# Side-chain swaps in a nanobody against a DUF86 protein

The target was a bacterial DUF86 domain-containing protein. The site was a largely helical surface mixing hydrophobic, polar and charged side chains. All structures and binding effects below were computed, not measured.

Target sequence: MKDLLCEYYKNLVQSIQWLEKSFQRCQGIAPDSEENIEKLETFAARFSRSVDILINKFLRSLDLAELESVERRLDSVIRAEKRGFVENYEELIELKNLRNELAHEYLEELFLQKIALVEEYSKKLFQIVQRIDWYMKNSNFCE

Starting nanobody: QVQLQESGGGLVQAGGSLRLSCAASGNIRSILGMGWYRQAPGKEREFVAAIGIFGGTFYADSVKGRFTISRDNAKNTVYLQMNSLKPEDTAVYYCASSDRSYWGQGTQVTVSS

Structure prediction before any mutation:
Amino acid sequence: MKDLLCEYYKNLVQSIQWLEKSFQRCQGIAPDSEENIEKLETFAARFSRSVDILINKFLRSLDLAELESVERRLDSVIRAEKRGFVENYEELIELKNLRNELAHEYLEELFLQKIALVEEYSKKLFQIVQRIDWYMKNSNFCE
Amino acid sequence: QVQLQESGGGLVQAGGSLRLSCAASGNIRSILGMGWYRQAPGKEREFVAAIGIFGGTFYADSVKGRFTISRDNAKNTVYLQMNSLKPEDTAVYYCASSDRSYWGQGTQVTVSS
């Protein structure tokens, strides 16, 4: 239980470090070359991976480690608010919705129109993970 | 409100070293990561180095191997160790949060031949 939680937390941290690299690389670039489009696609993929690890793995595993019910996926998101990771659990729903939009955008033009939100939502994701880090450091889950 | 204050700039000969500091004060919990940018006269501000919320470091290609960014969380301070300085490193160096929401006033670095 705690070993899996700690594995997912390490994976989350590592995914955020990669996302930070793309966040920096993509500042001020336009989709006006194949190289820039590849950077923006990598940025979106890293955002999506971090959201998946956070919501689908870390939050669920934290519920299990604290002996909480995991019957509904929304419950883990609502508990994240109660734990202080977000001010409003709807913020996590918004992250998941953008991730889903990016996964379902098959036309490059529409995908690139969504990429502007990736920068904004990455900032929110960084704030959430920083709060999670404070929570984890105040616990003894991952000695 | 967050205030960022740079220090450590100055005049140095080519091949020399300088260490820049950036102290953060105010609502420091709203700072996500820290970075350094620089702007030479007549040029656009460019990225130099950054340190992320978990300590990952990132560098512009032009400074890799010569510059090292580090952080002292107890002092809320980020450092830029600049070695093997070249005249093209001459610029005003700015400390900023990684999301670029907060900026310092800048410190001049001048590298003479």
């Amino acid at each position: 239980m705690k070993d899996l939680l700690c594995e997912y937390y390490k994976n989350l941290v590592q995914s955020i470090q990669w996302l930070e690299k793309s966040f920096q690389r993509c500042q001020g670039i336009a989709p006006d070359s194949e190289e820039n489009i590849e950077k923006l696609e990598t940025f979106a993929a890293r955002f999506s991976r971090s959201v998946d690890i956070l919501i689908n793995k870390f939050l669920r595993s934290l519920d299990l480690a604290e002996l909480e019910s995991v019957e509904r996926r929304l419950d883990s998101v609502i508990r994240a608010e109660k734990r202080g990771f977000v001010e409003n659990y709807e913020e996590l729903i918004e992250l998941k919705n953008l991730r889903n939009e990016l996964a379902h955008e098959y036309l490059e033009e529409l995908f690139l129109q969504k990429i502007a939100l990736v920068e904004e939502y990455s900032k929110k994701l960084f704030q959430i993970v920083q709060r999670i880090d404070w929570y984890m450091k105040n616990s003894n889950f991952c000695e | 409100q967050v205030q960022l204050q740079e220090s450590g700039g100055g005049l140095v000969q080519a091949g020399g070293s300088l260490r820049l500091s950036c102290a953060a004060s105010g609502n420091i919990r709203s700072i996500l990561g820290m970075g350094w940018y620089r702007q030479a006269p007549g040029k656009e501000r460019e990225f130099v180095a950054a340190i992320g919320i978990f300590g990952g470091t990132f560098y512009a290609d032009s400074v890799k191997g010569r510059f090292t960014i580090s952080r002292d969380n107890a002092k809320n301070t980020v450092y830029l160790q600049m070695n093997s300085l070249k005249p093209e490193d001459t610029a005003v160096y700015y400390c900023a949060s990684s999301d670029r929401s907060y900026w310092g006033q800048g410190t001049q670095v001048t590298v003479s031949s």

Numbering runs sequentially along each chain, not by an antibody scheme. The starting nanobody was the first baseline, meaning the best design so far.

## F54→H + R100→Y

Against the baseline, F54→H + R100→Y was predicted to bind far worse. The candidate could not be placed reliably. In CDR2, F54 had touched target V13, I16, Q17, V129 and D133, a partly hydrophobic patch that may suit histidine poorly. In CDR3, R100 had hydrogen-bonded to target Q27.

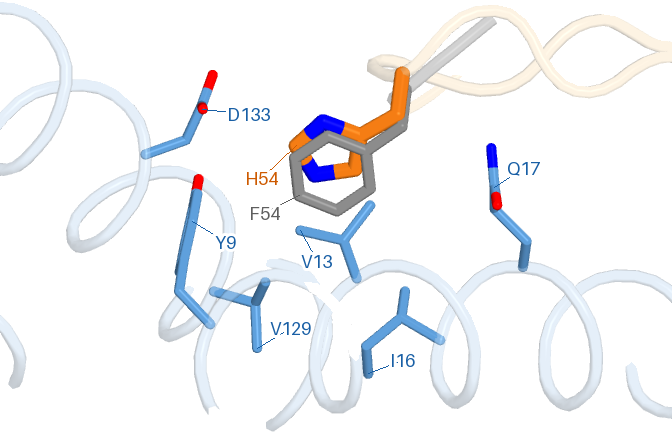
F54→H overlaid on the earlier pose near target V13, I16 and V129, with the old side chain gray, the new orange and target residues blue. These views use one predicted model apiece and draw its polar contacts as dashes; a bond that most other predictions lack is treated as absent in the text.

## I53→V + S98→R

The candidate with I53→V + S98→R was a much looser binder in the model. Its position was uncertain. I53 had bonded to target E20 through its backbone, which valine could also do. S98 in CDR3 had grazed target F23, where arginine may have been too bulky.

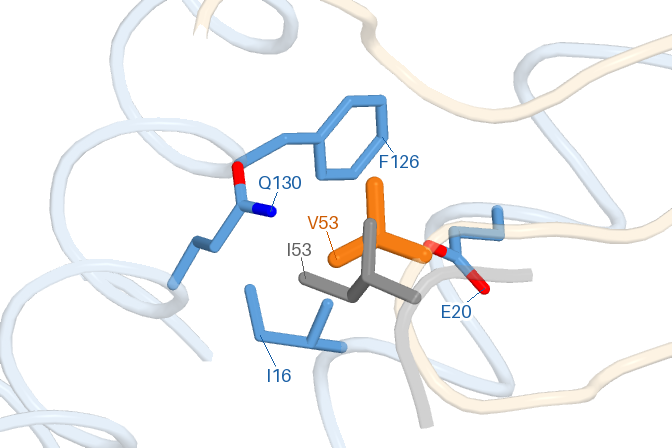
I53→V near target I16, E20 and F126.

## I31→R + L32→R + R100→H

Modeling suggested that I31→R + L32→R + R100→H cost a great deal of affinity. No dependable arrangement emerged. In CDR1, I31's backbone had bonded to target Q130, while L32 lay against target F126 and Q127. Burying a charge there may have been costly.

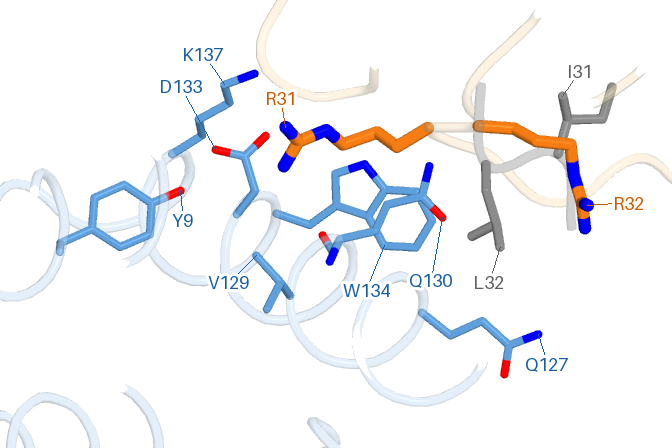
I31→R + L32→R overlaid on the earlier pose near target Q127, Q130 and W134.

## G52→D + F54→L

G52→D + F54→L trailed the baseline widely in predicted binding. The complex was poorly defined. G52 had skimmed target E20, so aspartate might have brought like charges together, while leucine removed the ring at binder position 54.

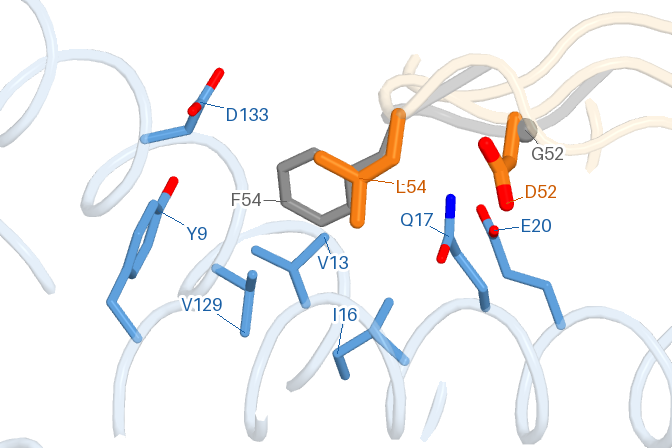
G52→D + F54→L overlaid on the earlier pose near target I16, E20 and V129.

## G52→R + R100→H

G52→R + R100→H was computed to be far worse than the baseline. No reliable placement was found. Arginine complemented target E20 in charge but may not have fitted glycine's space, and histidine might not have preserved R100's bond to target Q27.

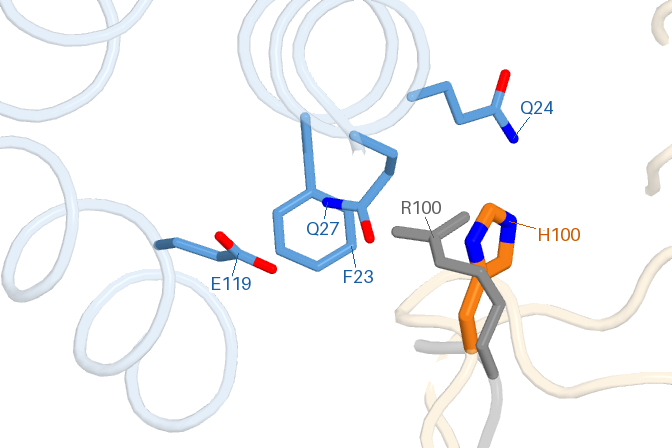
R100→H near target F23, Q24 and Q27.

## R29→H + D99→T

R29→H + D99→T gave a much looser predicted binder. Its orientation was unresolved. R29 in CDR1 had rested on target W134, and D99 in CDR3 on target K123. Threonine removed a potentially useful negative charge beside that lysine.

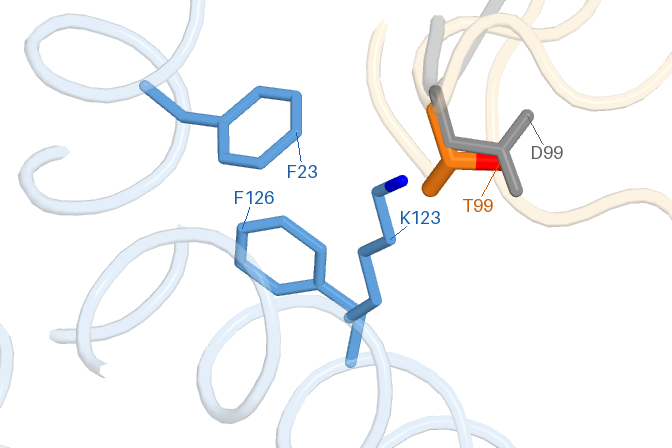
D99→T near target F23, K123 and F126.

## F58→K + R100→N

Upon F58→K + R100→N, modeled affinity fell sharply. New contacts could not be assigned. F58 in CDR2 had leaned on target E20 and K21, and the latter might have repelled another lysine. Asparagine shortened the binder's reach toward target Q27.

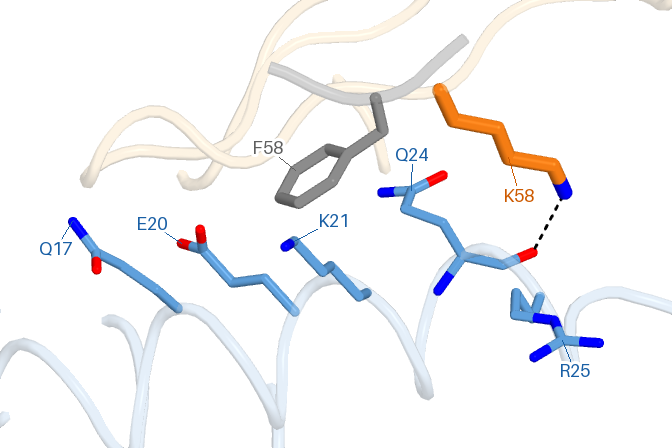
F58→K near target E20, K21 and R25.

## I53→K + F58→W + R100→S

For I53→K + F58→W + R100→S, the prediction strongly favored the baseline. The candidate had no trustworthy placement. The swaps added charge where the binder's backbone met target E20, enlarged the ring beside target K21 and shortened Q27's partner. Any could have contributed.

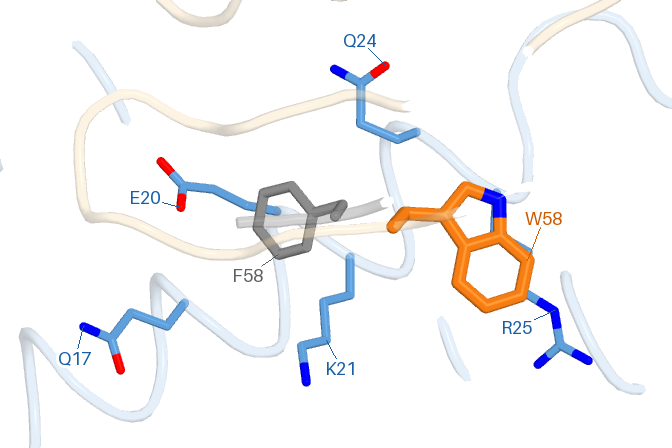
F58→W near target E20, K21 and Q24.

## I28→T + R29→D

I28→T + R29→D was predicted to bind worse than the baseline. Neither I28 nor T28 touched the target steadily. R29 had lain against target W134, whereas the shorter D29 only brushed it and Q130, possibly explaining the loss.

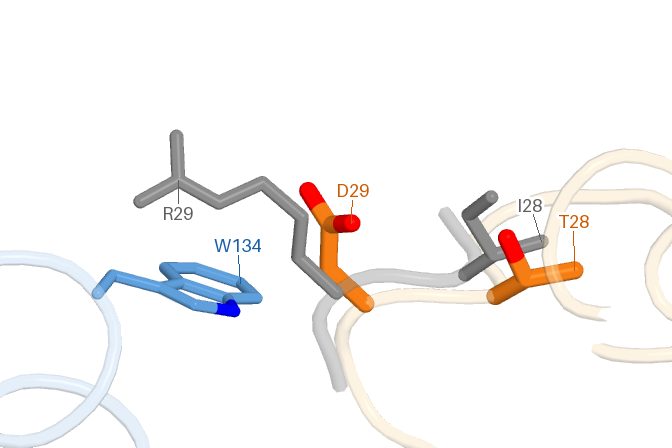
I28→T + R29→D near target W134.

## F58→P + D99→N

F58→P + D99→N made a far looser binder by computation. Its geometry remained uncertain. Proline removed the ring against target E20 and K21 and may have distorted the backbone. Asparagine neutralized the charge facing target K123.

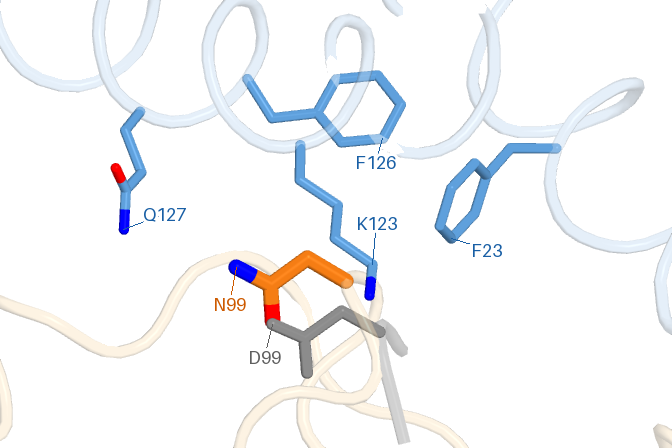
D99→N near target F23, K123 and F126.

## L32→F + S98→N

Modeling suggested that the binder gained affinity with L32→F + S98→N. Where L32 had met target F126 and Q127, F32 reached F23, K123, F126 and Q130, plausibly covering this partly aromatic patch better. S98 had only grazed target F23, while N98 made a backbone hydrogen bond to Q27. Both swaps entered the baseline, their separate effects unknown.

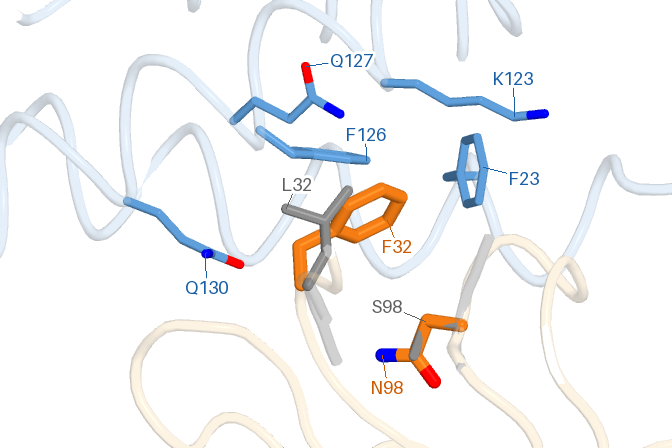
L32→F + S98→N near target F23, K123 and F126.

## I31→V + F58→V + S101→K

I31→V + F58→V + S101→K held the advantage over the baseline in predicted binding. V58 touched target K21, Q24 and R25, where F58 had touched E20 and K21. V31 lost the bond to target Q130, and binder position 101 made no steady contact before or after.

Elsewhere, binder A50 met target Q24, and F54 gained backbone bonds to Q17 and E20. Binder F32, I53 and F54 lost contact with target Q130, F126 and V13, respectively. The smaller valine at 58 may have let CDR2 settle differently. All three swaps were carried forward.

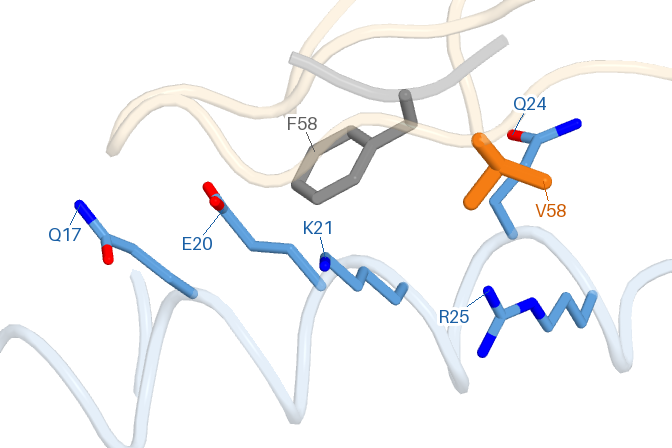
F58→V near target K21, Q24 and R25.

## F32→W + I53→L + F54→Y

F32→W + I53→L + F54→Y was computed to be worse than the baseline. W32 and L53 kept their predecessors' contacts. Y54 gained target V13 and a hydrogen bond to V129's backbone but lost Q130 and D133. Binder G55 also lost its backbone bond to target E20, so the larger rings may have nudged CDR2 aside.

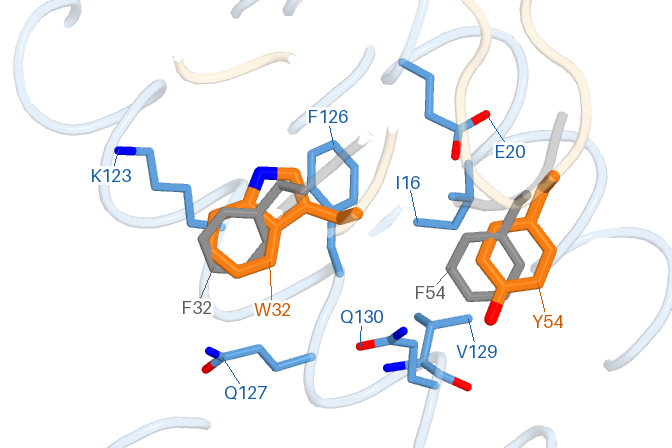
F32→W + F54→Y near target E20, F126 and V129.

## F32→L + N98→D + R100→I

The F32→L + N98→D + R100→I candidate was a looser predicted binder than the baseline. L32 kept target K123 and F126 but lost Q127. D98 touched target F23 as N98 had, while I100 lost Q27. Binder D99 also left target F23 and K123, suggesting a loosened CDR3.

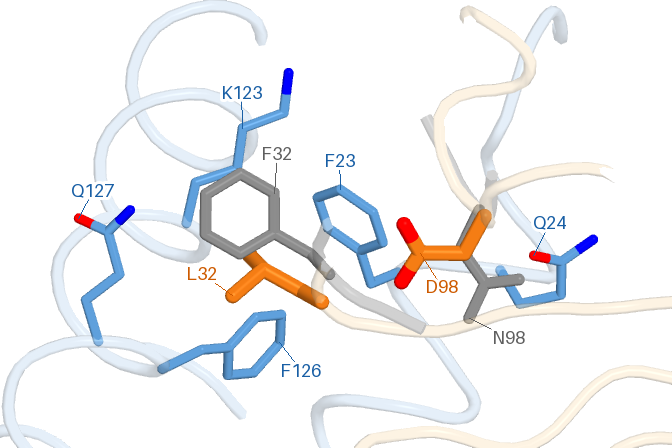
F32→L + N98→D near target F23, K123 and F126.

## S30→D + R100→Q

With S30→D + R100→Q, modeled affinity rose above the baseline's. Neither S30 nor D30 in CDR1 touched the target steadily, and Q100 only brushed target Q27, which R100 had rested against. These contacts did not explain the gain. Both swaps were kept.

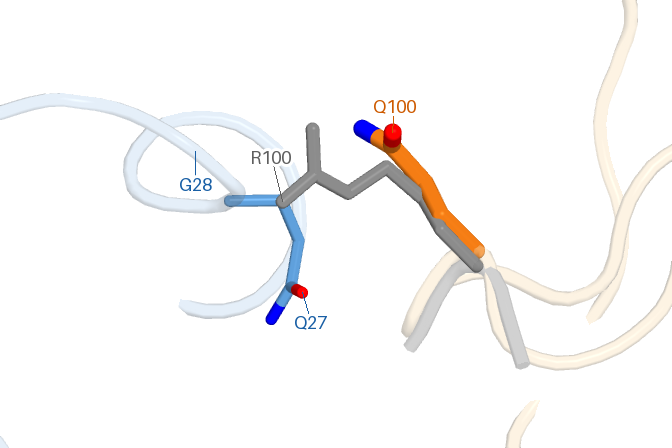
R100→Q near target Q27 and G28.

## The resulting nanobody

The best design carried S30→D + I31→V + L32→F + F58→V + S98→N + R100→Q + S101→K. It was predicted to bind far better than the start, with a confidently modeled interface.

Final sequence: QVQLQESGGGLVQAGGSLRLSCAASGNIRDVFGMGWYRQAPGKEREFVAAIGIFGGTVYADSVKGRFTISRDNAKNTVYLQMNSLKPEDTAVYYCASNDQKYWGQGTQVTVSS

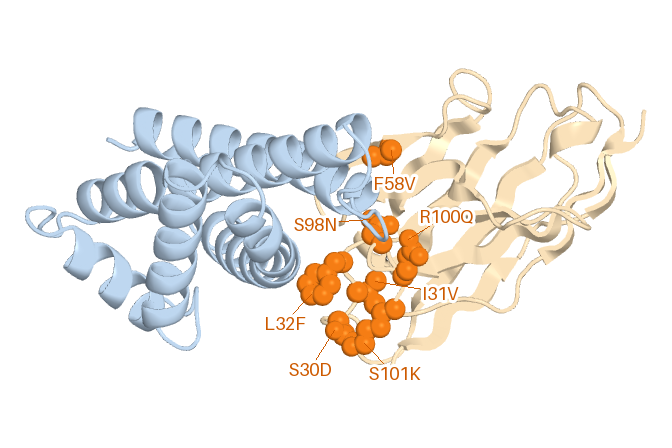
The final complex, with the target pale blue, the binder pale orange and changed side chains as orange spheres.

## What this target wants

The predictions favored phenylalanine at binder position 32, against target K123, F126 and Q127, and at 54, against I16, E20, V129 and Q130. The backbone of binder residues 53 to 56 hydrogen-bonded to target E20, next to an unchanged G52. Binder Y37, F47, A50 and the compact V58 surrounded target Q24, with Y37 supplying a hydrogen bond. In CDR3, neutral N98 lay against target F23 and acidic D99 formed a salt bridge with K123. Arginine at 100 was dispensable.

The predictions argued against charges at binder positions 32, 52 and 53, replacing F54, neutralizing D99, shortening R29, and placing lysine, tryptophan or proline at 58. Every swap came with others, so these preferences remain inferences.